# Changing a nanobody against a DUF3828 domain-containing protein

Target, a DUF3828 domain-containing protein from Hyphomicrobiales: MLRGRSMRILLALLLAVGLGAASPRTPDDSDPVSLITAIYKTYAEDKDKDNPGLPHVYSKRLQALVDKDEKETPEGMVGRIDWDVFVDGQDWKLSGLKIALVSKSATHAQVRATFKNFDHPSNMLFDLALEDGHWRVDDVEKTLKPRWTMSKILMNAPDAFPDAKPEAQ

Starting nanobody, numbered sequentially along the chain: QVQLVESGGGLVQPGGSLRLSCAASGFTFSRYSMIWVRQAPGKGPEWIAYISKRGGIERDDSTKGRFTISRDNAKNTLYLQMTSLKPEDTALYYCARIFGPLYEIDYRGPGTQVTVSS

The two are predicted to dock like this:
């Protein structure tokens, strides 16, 4: 029953990180690469394995999709994302992190992050949008198989997991 | 280093109950979503029940609510409570750790046999 069984990555992340996690700090969101770098710095510290994430990292569009998924998820069930999209996994031990600008315009940018999480290689492509003078994550895509796109998962789009076999066969 | 060890299987009469346990070690159990899978002789693996690291559950409709997954993070243990057992439930039951999307499993246990027979 993979179809329609979405996971609550944002709810799980928020509940897991609690207030006892590493102190949040204002991210450097003046530049696309600086924002993505700030996000990944939270995973480099070993002092808190329940990573709290950074506040206000998603665009209004992406946050609305996250909020809708949470609203539509019945109590006691899981949402459409039940893993941490930034590290492509349930837990993290990152190595070989490289962050590079792919493209930038006045209001949009793409940034790539490549790393291993434990022994799992990942290549993450971030779409960013400028909102009220602050860069925000507008989408997250895993580009190595099995591929996925965060916004498409949250919208339950049929091409959210392009490498997956159809649920019915 | 990662270890999952199931127990609690055995021979049981139709209508009976069993509680399966899955002892986890070698990883931070509380960070991982977990799944129970069964495999009957001559059949492919069948997904039974899923529990998120946060306690949210999903179950396959084929068991009609007779099976309940739970976890005790303090004991690093996953459970499957089975009731109203039928001969069709005869299978090897194993737990697995989920790492990525779409219930991507990276480690599984050897399983415990459940046999439902008169």
């Amino acid at each position: 029953m993979l179809r329609g069984r979405s996971m609550r990555i944002l709810l799980a992340l928020l509940l897991a990180v609690g207030l006892g996690a590493a102190s949040p700090r204002t991210p450097d969101d003046s530049d696309p690469v600086s924002l993505i770098t700030a996000i990944y710095k939270t995973y480099a510290e070993d002092k808190d394995k329940d990573n709290p994430g950074l506040p206000h990292v998603y665009s209004k569009r992406l946050q609305a999709l996250v909020d809708k998924d949470e609203k539509e998820t019945p109590e006691g069930m899981v949402g459409r994302i039940d893993w941490d999209v930034f590290v492509d996994g349930q837990d993290w031990k990152l190595s070989g992190l490289k962050i590079a600008l792919v493209s930038k315009s006045a209001t949009h940018a793409q940034v790539r992050a490549t790393f291993k999480n434990f022994d799992h290689p990942s290549n993450m492509l971030f779409d960013l949008a400028l909102e009220d003078g602050h860069w925000r994550v507008d989408d997250v895509e895993k580009t190595l198989k099995p591929r996925w796109t965060m916004s498409k998962i949250l919208m339950n789009a049929p091409d959210a997991f392009p490498d997956a076999k159809p649920e019915a066969q | 280093q990662v270890q999952l060890v199931e127990s609690g299987g055995g021979l049981v009469q139709p209508g009976g109950s069993l509680r399966l346990s899955c002892a986890a070690s070698g990883f931070t159990f509380s960070r991982y979503s977990m799944i129970w899978v069964r495999q009957a002789p001559g059949k492919g693996p069948e997904w039974i029940a899923y529990i998120s690291k946060r306690g949210g559950i999903e179950r396959d409709d084929s068991t009609k609510g007779r099976f309940t997954i739970s976890r005790d993070n303090a004991k690093n243990t996953l459970y499957l409570q089975m009731t109203s057992l039928k001969p069709e439930d005869t299978a090897l039951y194993y737990c697995a750790r989920i790492f990525g999307p779409l219930y991507e499993i990276d480690y599984r246990g050897p399983g415990t046999q459940v046999t439902v027979s008169s």

Every structure and outcome here is a computer prediction; none comes from an experiment.

## G56R, L102R, D106L

Q: Is predicted binding to the target preserved in the G56R, L102R, D106L variant?

A: No, it is greatly reduced. In the parent sequence, meaning the best design so far, Leu102 rests on target Phe161, Gly56 grazes the target's Gly76–Val78 loop, and Asp106 grazes target His120. The variant cannot be placed reliably on the target, so its contacts cannot identify the cause. The starting design stays.

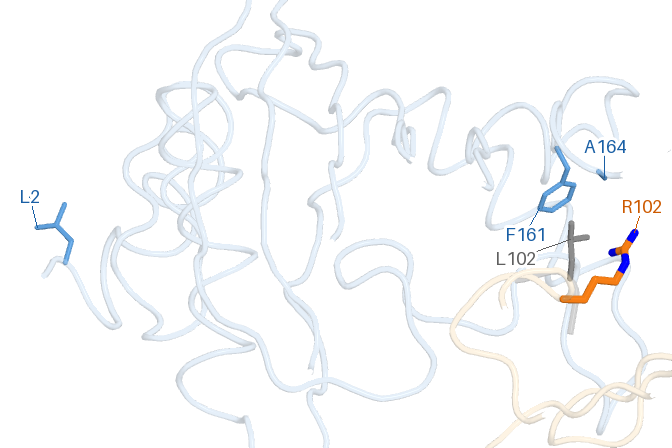
L102R near target Phe161, with the old side chain gray, the new one orange and target residues blue. Here and below, any dashes link polar atoms that lie close in one sampled model; the text goes by what most predictions agree on, which may be fewer bonds.

## S33G, L102P, Y103G

Q: Is S33G, L102P, Y103G predicted to be affinity-enhancing, affinity-reducing or affinity-neutral?

A: Affinity-enhancing, in the prediction. Gly33 gives up serine's hydrogen bond to target Asp82 but keeps a backbone bond to target Gln90. Pro102 lies against target Trp83, whereas leucine met target Phe161, and position 103 has no lasting contact either way. The binder shifts, bringing Phe99 to target Asn117 and Glu104 to target Pro146, while Tyr32 leaves target Gln90. This reseating may explain the gain. The variant becomes the parent sequence.

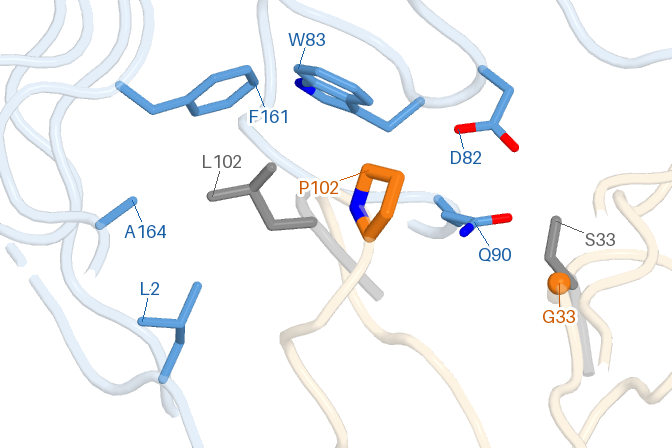
L102P and S33G with target Asp82, Trp83, Gln90 and Phe161.

## G56S, D106S

Q: Could you check whether G56S with D106S gives the target a stronger predicted partner than the parent sequence?

A: No, a much weaker one is predicted. Gly56 only brushes the target's Gly76–Val78 loop, as Asp106 does target His120, yet the variant has no dependable placement. Such faint contacts do not explain the loss. Both changes are dropped.

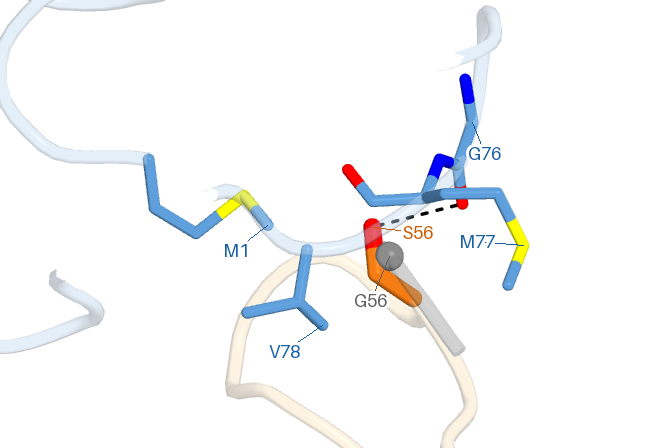
G56S beside target Gly76, Met77 and Val78.

## S52I, F99Y, D106E

Q: Does the S52I, F99Y, D106E variant hold on to the target more tightly in the prediction?

A: Seemingly not; its modelled grip loosens sharply. The parent's Phe99 nestles among target Gly89, Asn117, Phe118 and His120. Ser52 skims target Val78 and Asp82, and Asp106 skims target His120. No trustworthy arrangement emerges for the variant. Tyrosine's hydroxyl or isoleucine's branching might crowd these sites, but neither is tested alone. The parent sequence stays.

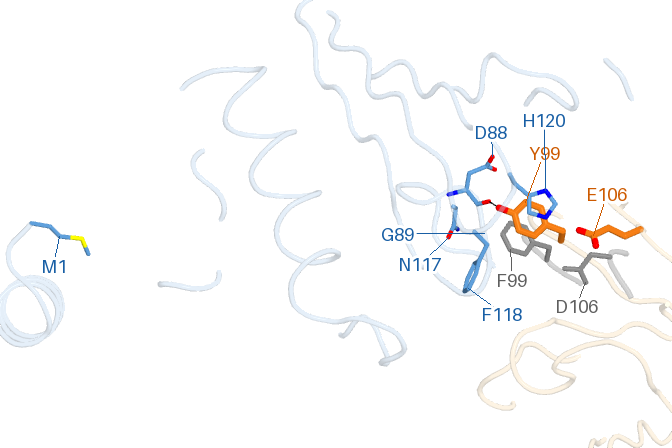
F99Y and D106E with target Gly89, Asn117, Phe118 and His120.

## S52N, P101M

Q: What does S52N with P101M do to predicted binding?

A: It strengthens predicted binding. Where serine made only light contact, Asn52 sits against target Val78 and Asp82 and hydrogen-bonds to the latter. Met101 keeps proline's contacts with target Trp83 and Trp148 and also reaches target Pro146 and Phe161. A long, flexible, nonpolar side chain plausibly suits this aromatic patch, though either change could contribute. As the binder shifts, Ile98 gains a backbone hydrogen bond to target Gln90, and Lys53 loses its bond to that residue. Both changes carry forward.

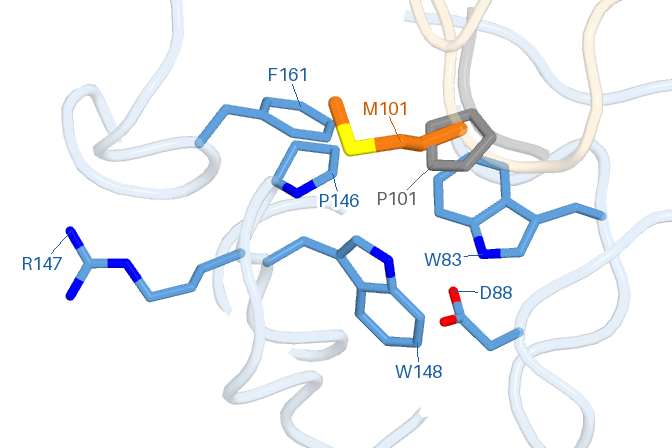
P101M among target Trp83, Pro146, Trp148 and Phe161.

## R54T, G100D, M101W

Q: Is modelled binding preserved in the R54T, G100D, M101W variant?

A: No, it is predicted to fall steeply. Thr54 loses arginine's salt bridge to target Asp82. Trp101 keeps target Trp83 and Phe161 but loses target Pro146 and Trp148. Asp100 forms a salt bridge to target Lys142 near the like-charged target Asp88, but Glu104 gives up that same arrangement and its contact with target Pro146. The new bridge thus seems only to replace an old one while nonpolar contact shrinks. None of the changes is kept.

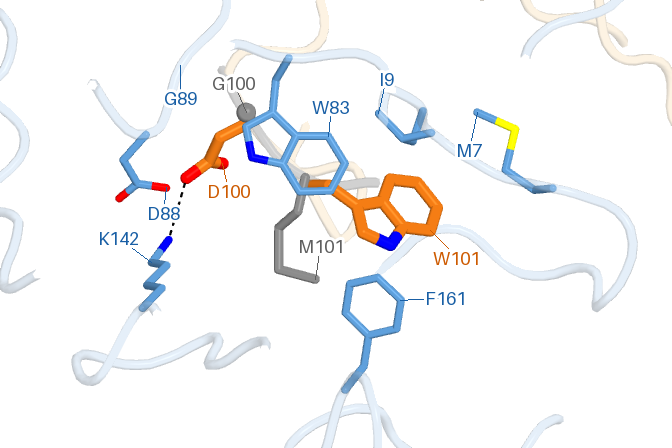
M101W and G100D with target Trp83, Asp88, Lys142 and Phe161.

## Y50R, R54K

Q: Categorise the predicted effect of Y50R with R54K: affinity-enhancing, affinity-reducing or affinity-neutral?

A: About affinity-neutral, as computed. Arg50 still leans on target Val78 and replaces tyrosine's hydrogen bond to target Asp82 with a salt bridge, while Lys54 loses the bridge Arg54 made there. Around target Gln90, Tyr32 and Lys53 gain contacts as Gly33 and Ile98 lose backbone bonds. These trades may roughly cancel. The parent sequence is retained.

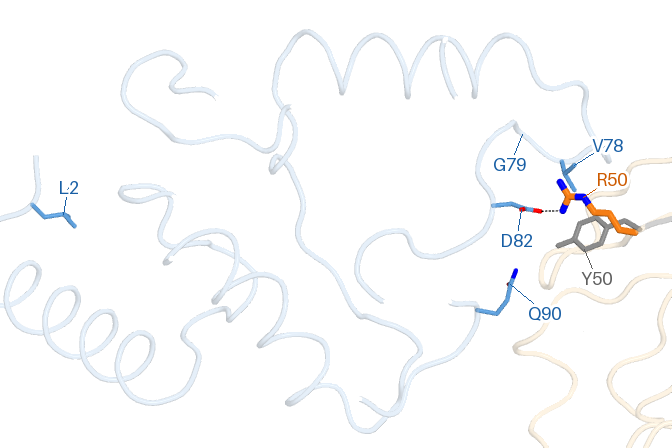
Y50R near target Val78, Asp82 and Gln90.

## N52G, I98H, M101Y

Q: Would N52G, I98H and M101Y give the target a stronger predicted partner?

A: No, a far weaker one is expected. Gly52 loses asparagine's hydrogen bond to target Asp82 and its contact with target Val78. His98 still hydrogen-bonds to target Gln90, and Tyr101 meets the same residues as methionine. The binder shifts, however, and Gly33 loses its bond to target Gln90 while Phe99 leaves target Asn117. Covering the aromatic patch appears insufficient by itself. The variant is set aside.

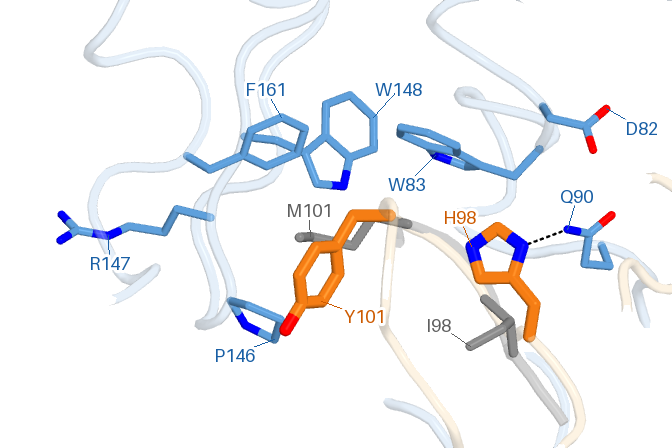
M101Y and I98H with target Trp83, Gln90, Trp148 and Phe161.

## G56N, G100D

Q: Is the G56N, G100D variant expected to hold the target more tightly?

A: Seemingly not; its predicted grip is much looser. Asn56 presses on the target's Gly76–Val78 loop, which glycine only skirted. Asp100 again takes over Glu104's salt bridge to target Lys142, close to target Asp88. Added contact may fail to repay charge repulsion or the loss of glycine's backbone freedom. Both glycines remain in the parent sequence.

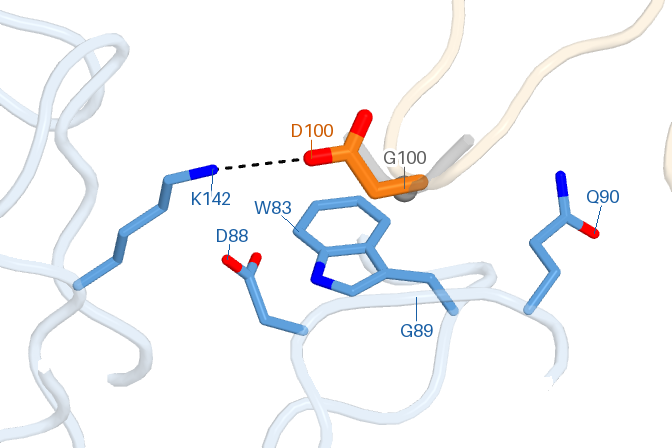
G100D with target Asp88, Gly89 and Lys142.

## G55D, F99I

Q: What does G55D with F99I do to computed binding?

A: It weakens computed binding. Position 55 remains in glancing contact with target Gly76. Ile99 keeps the backbone bond with target Gln90 and contact with target His120, but loses target Gly89 and Asn117. A flat ring probably covers this surface better than a branched chain, although the aspartate may also matter. Neither change carries forward.

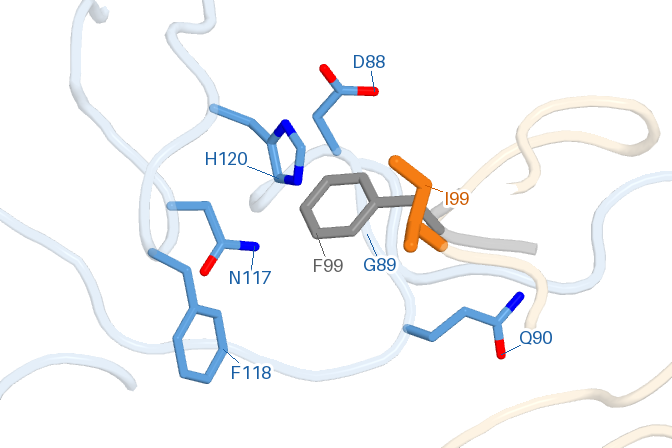
F99I with target Gly89, Gln90, Asn117 and His120.

## G100H, P102V, D106S

Q: Is predicted binding preserved with G100H, P102V and D106S?

A: No, it is predicted to drop heavily. In the parent sequence, Gly100 lies lightly against target Trp83, Gly89 and Gln90, Pro102 rests on target Trp83, and Asp106 brushes target His120. The variant's position is too uncertain to read. Replacing glycine and proline could reshape CDR3, the binder's third recognition loop, but that is conjecture. The parent sequence stays.

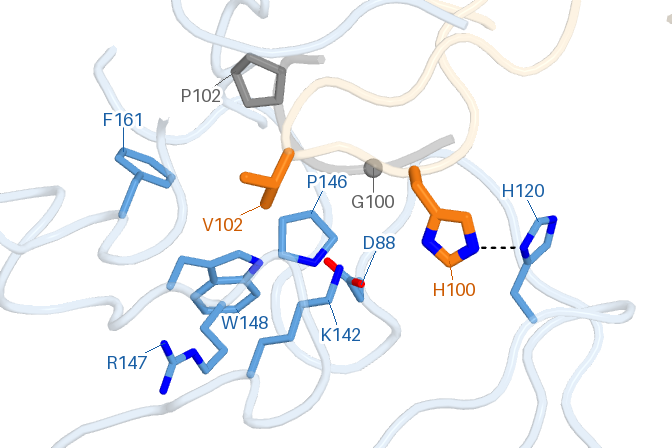
P102V and G100H with target Asp88, Lys142, Trp148 and Phe161.

## R31K, G55R, E104D

Q: Does the prediction class R31K, G55R, E104D as affinity-enhancing, affinity-reducing or affinity-neutral?

A: Affinity-reducing, as modelled. Lys31 keeps the salt bridge to target Asp91 but loses arginine's packing and hydrogen bond with target Lys49. Asp104 loses glutamate's bridge to target Lys142 and its contact with target Pro146. Arg55, like glycine, hardly meets target Gly76. Charge is conserved at 31 and 104, so reach may be what is missing. The changes are discarded.

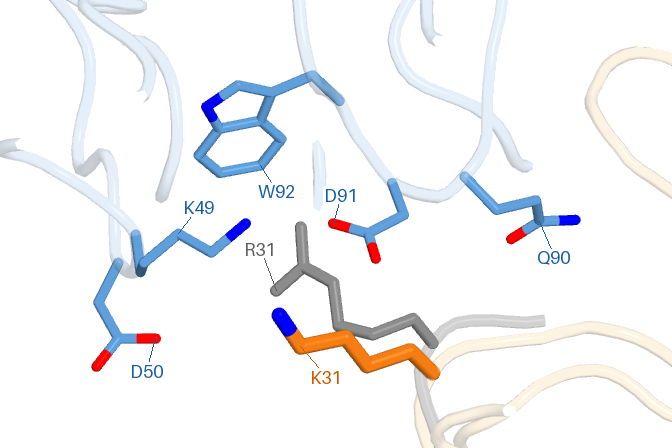
R31K beside target Lys49 and Asp91.

## G33S, N52S, E58S

Q: Could you check whether G33S, N52S and E58S make a stronger predicted partner than the parent sequence?

A: Yes, a stronger partner is predicted. Ser33 keeps the backbone bond to target Gln90 and adds hydrogen bonds to target Asp82 and Gln90. Ser52 stays against target Val78 but releases target Asp82, and position 58 remains peripheral. Tyr32 and Lys53 engage target Gln90 as Ile98 lets go, Ile57 gains target Met77, and Phe99 leaves target Gly89.

Positions 33 and 52 return to their starting serines, so the earlier gains may owe more to CDR3, or these positions may depend on context. This variant becomes the parent sequence.

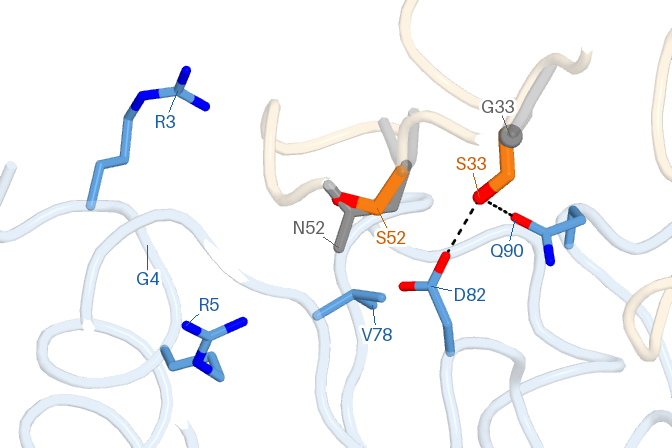
N52S and G33S with target Val78, Asp82 and Gln90.

## R31Y, G56K, F99N

Q: Does the modelled R31Y, G56K, F99N variant hold on more tightly?

A: Seemingly not; its predicted grip slackens greatly. Tyr31 keeps arginine's contacts with target Lys49 and Asp91, and Lys56 meets the target's Gly76–Val78 loop more fully than glycine. Asn99 retains the backbone bond with target Gln90 but loses target Asn117 and His120. The binder shifts, and Ser52 leaves target Val78. Removing the ring and adding bulk at 56 are both plausible causes. The parent sequence stands.

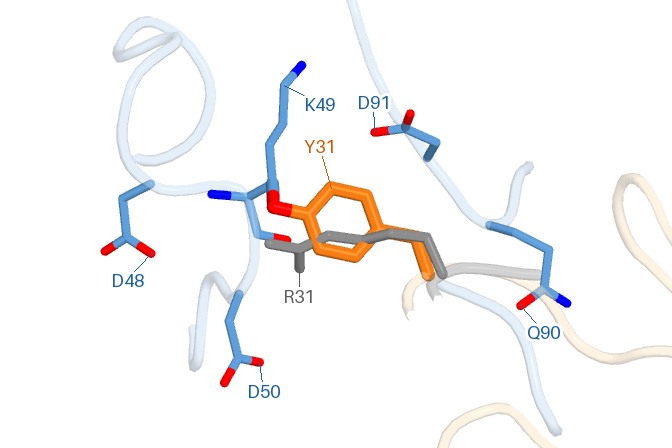
R31Y near target Lys49, Gln90 and Asp91.

## G56Y, R59L, G100T

Q: What do G56Y, R59L and G100T do to predicted binding?

A: They weaken predicted binding severely. The parent's Gly56 skims the target's Gly76–Val78 loop, Gly100 makes a backbone bond to target Gln90, and Arg59 lies on target Met77 near the like-charged target Arg80. Leucine would remove that repulsion, yet no reliable complex results. Losing the glycines may outweigh any relief. Nothing carries forward.

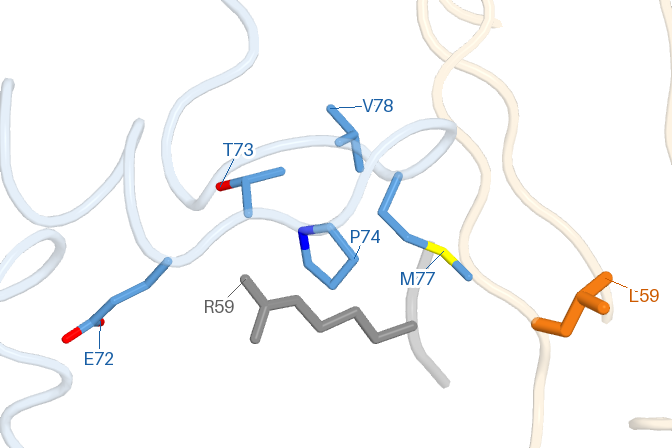
R59L near target Pro74, Met77 and Val78, with the variant laid onto the earlier design's pose.

## I57N, F99N, M101A

Q: Is computed binding preserved in the I57N, F99N, M101A variant?

A: No, computed binding is much reduced. Asn57 keeps its backbone pairing with target Gly76 and Val78 but loses target Met77. Asn99 hydrogen-bonds to the backbone of target Gln90 but loses target Asn117 and His120. Of methionine's partners, Ala101 reaches only target Trp83. The surviving hydrogen bonds apparently cannot make up for the lost packing. The parent sequence is kept.

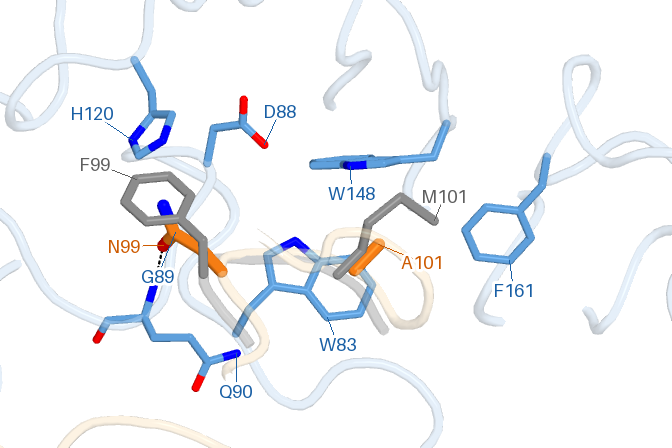
F99N and M101A with target Trp83, Gln90, His120 and Trp148.

## Y32E, R59K, I98R

Q: Categorise Y32E, R59K, I98R by predicted effect: affinity-enhancing, affinity-reducing or affinity-neutral?

A: Strongly affinity-reducing, by prediction. Tyr32 lies against target Gln90 and Asp91, whereas Glu32 sets a negative charge beside that aspartate. Lys59 loses target Met77. Arg98, replacing an isoleucine that grazes target Gln90, forms a salt bridge to target Asp82, but Ser33 loses its hydrogen bond there and its backbone bond to target Gln90. Repulsion and disrupted bonding probably outweigh the new bridge. The changes are dropped.

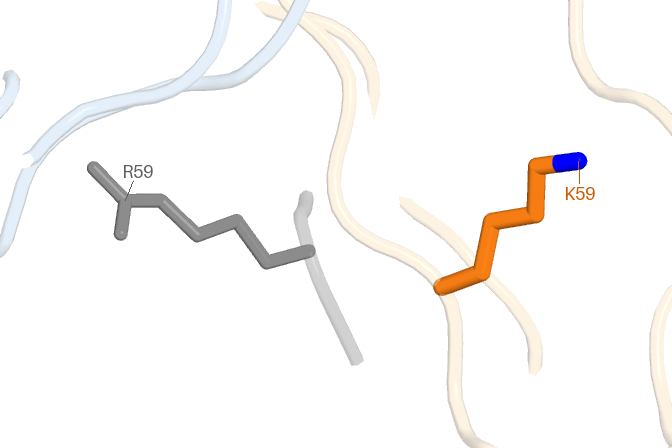
R59K, with the old binder laid onto the new pose and no target residue close enough to draw.

## What this target wants from a binder

The best design is the G33S, N52S, E58S variant, predicted to bind far better than the start. Its net changes are E58S, P101M, L102P and Y103G.

Final sequence: QVQLVESGGGLVQPGGSLRLSCAASGFTFSRYSMIWVRQAPGKGPEWIAYISKRGGISRDDSTKGRFTISRDNAKNTLYLQMTSLKPEDTALYYCARIFGMPGEIDYRGPGTQVTVSS

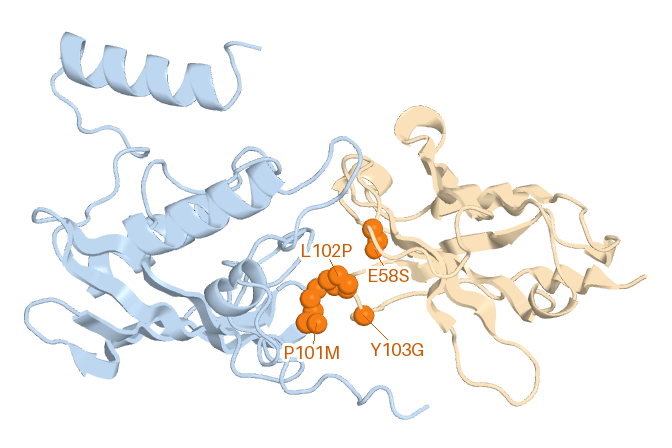
The whole final complex, with the target pale blue, the binder pale orange and side chains that differ from the start as orange spheres.

The predictions favor a nonpolar CDR3 surface: Phe99 against target Asn117 and His120, flexible Met101 across target Trp83, Pro146, Trp148 and Phe161, and Pro102 on target Trp83. Nearby, Glu104 is long enough to bridge to target Lys142.

They also favor hydrogen bonding around target Asp82, from the hydroxyls of Ser33 and Tyr50, and around target Gln90, from Ser33, Lys53 and the backbone of Phe99 and Gly100. Long Arg31 and aromatic Tyr32 cover target Asp91, while Ile57 pairs its backbone with the target's Gly76–Val78 loop and lays its nonpolar side chain on target Met77.

They disfavor replacing the binder's Gly56, Phe99, Gly100 or Asp106, putting alanine or a bulky aromatic at 101, and placing an acid at 32. Every variant combines changes, so each of these preferences is an inference.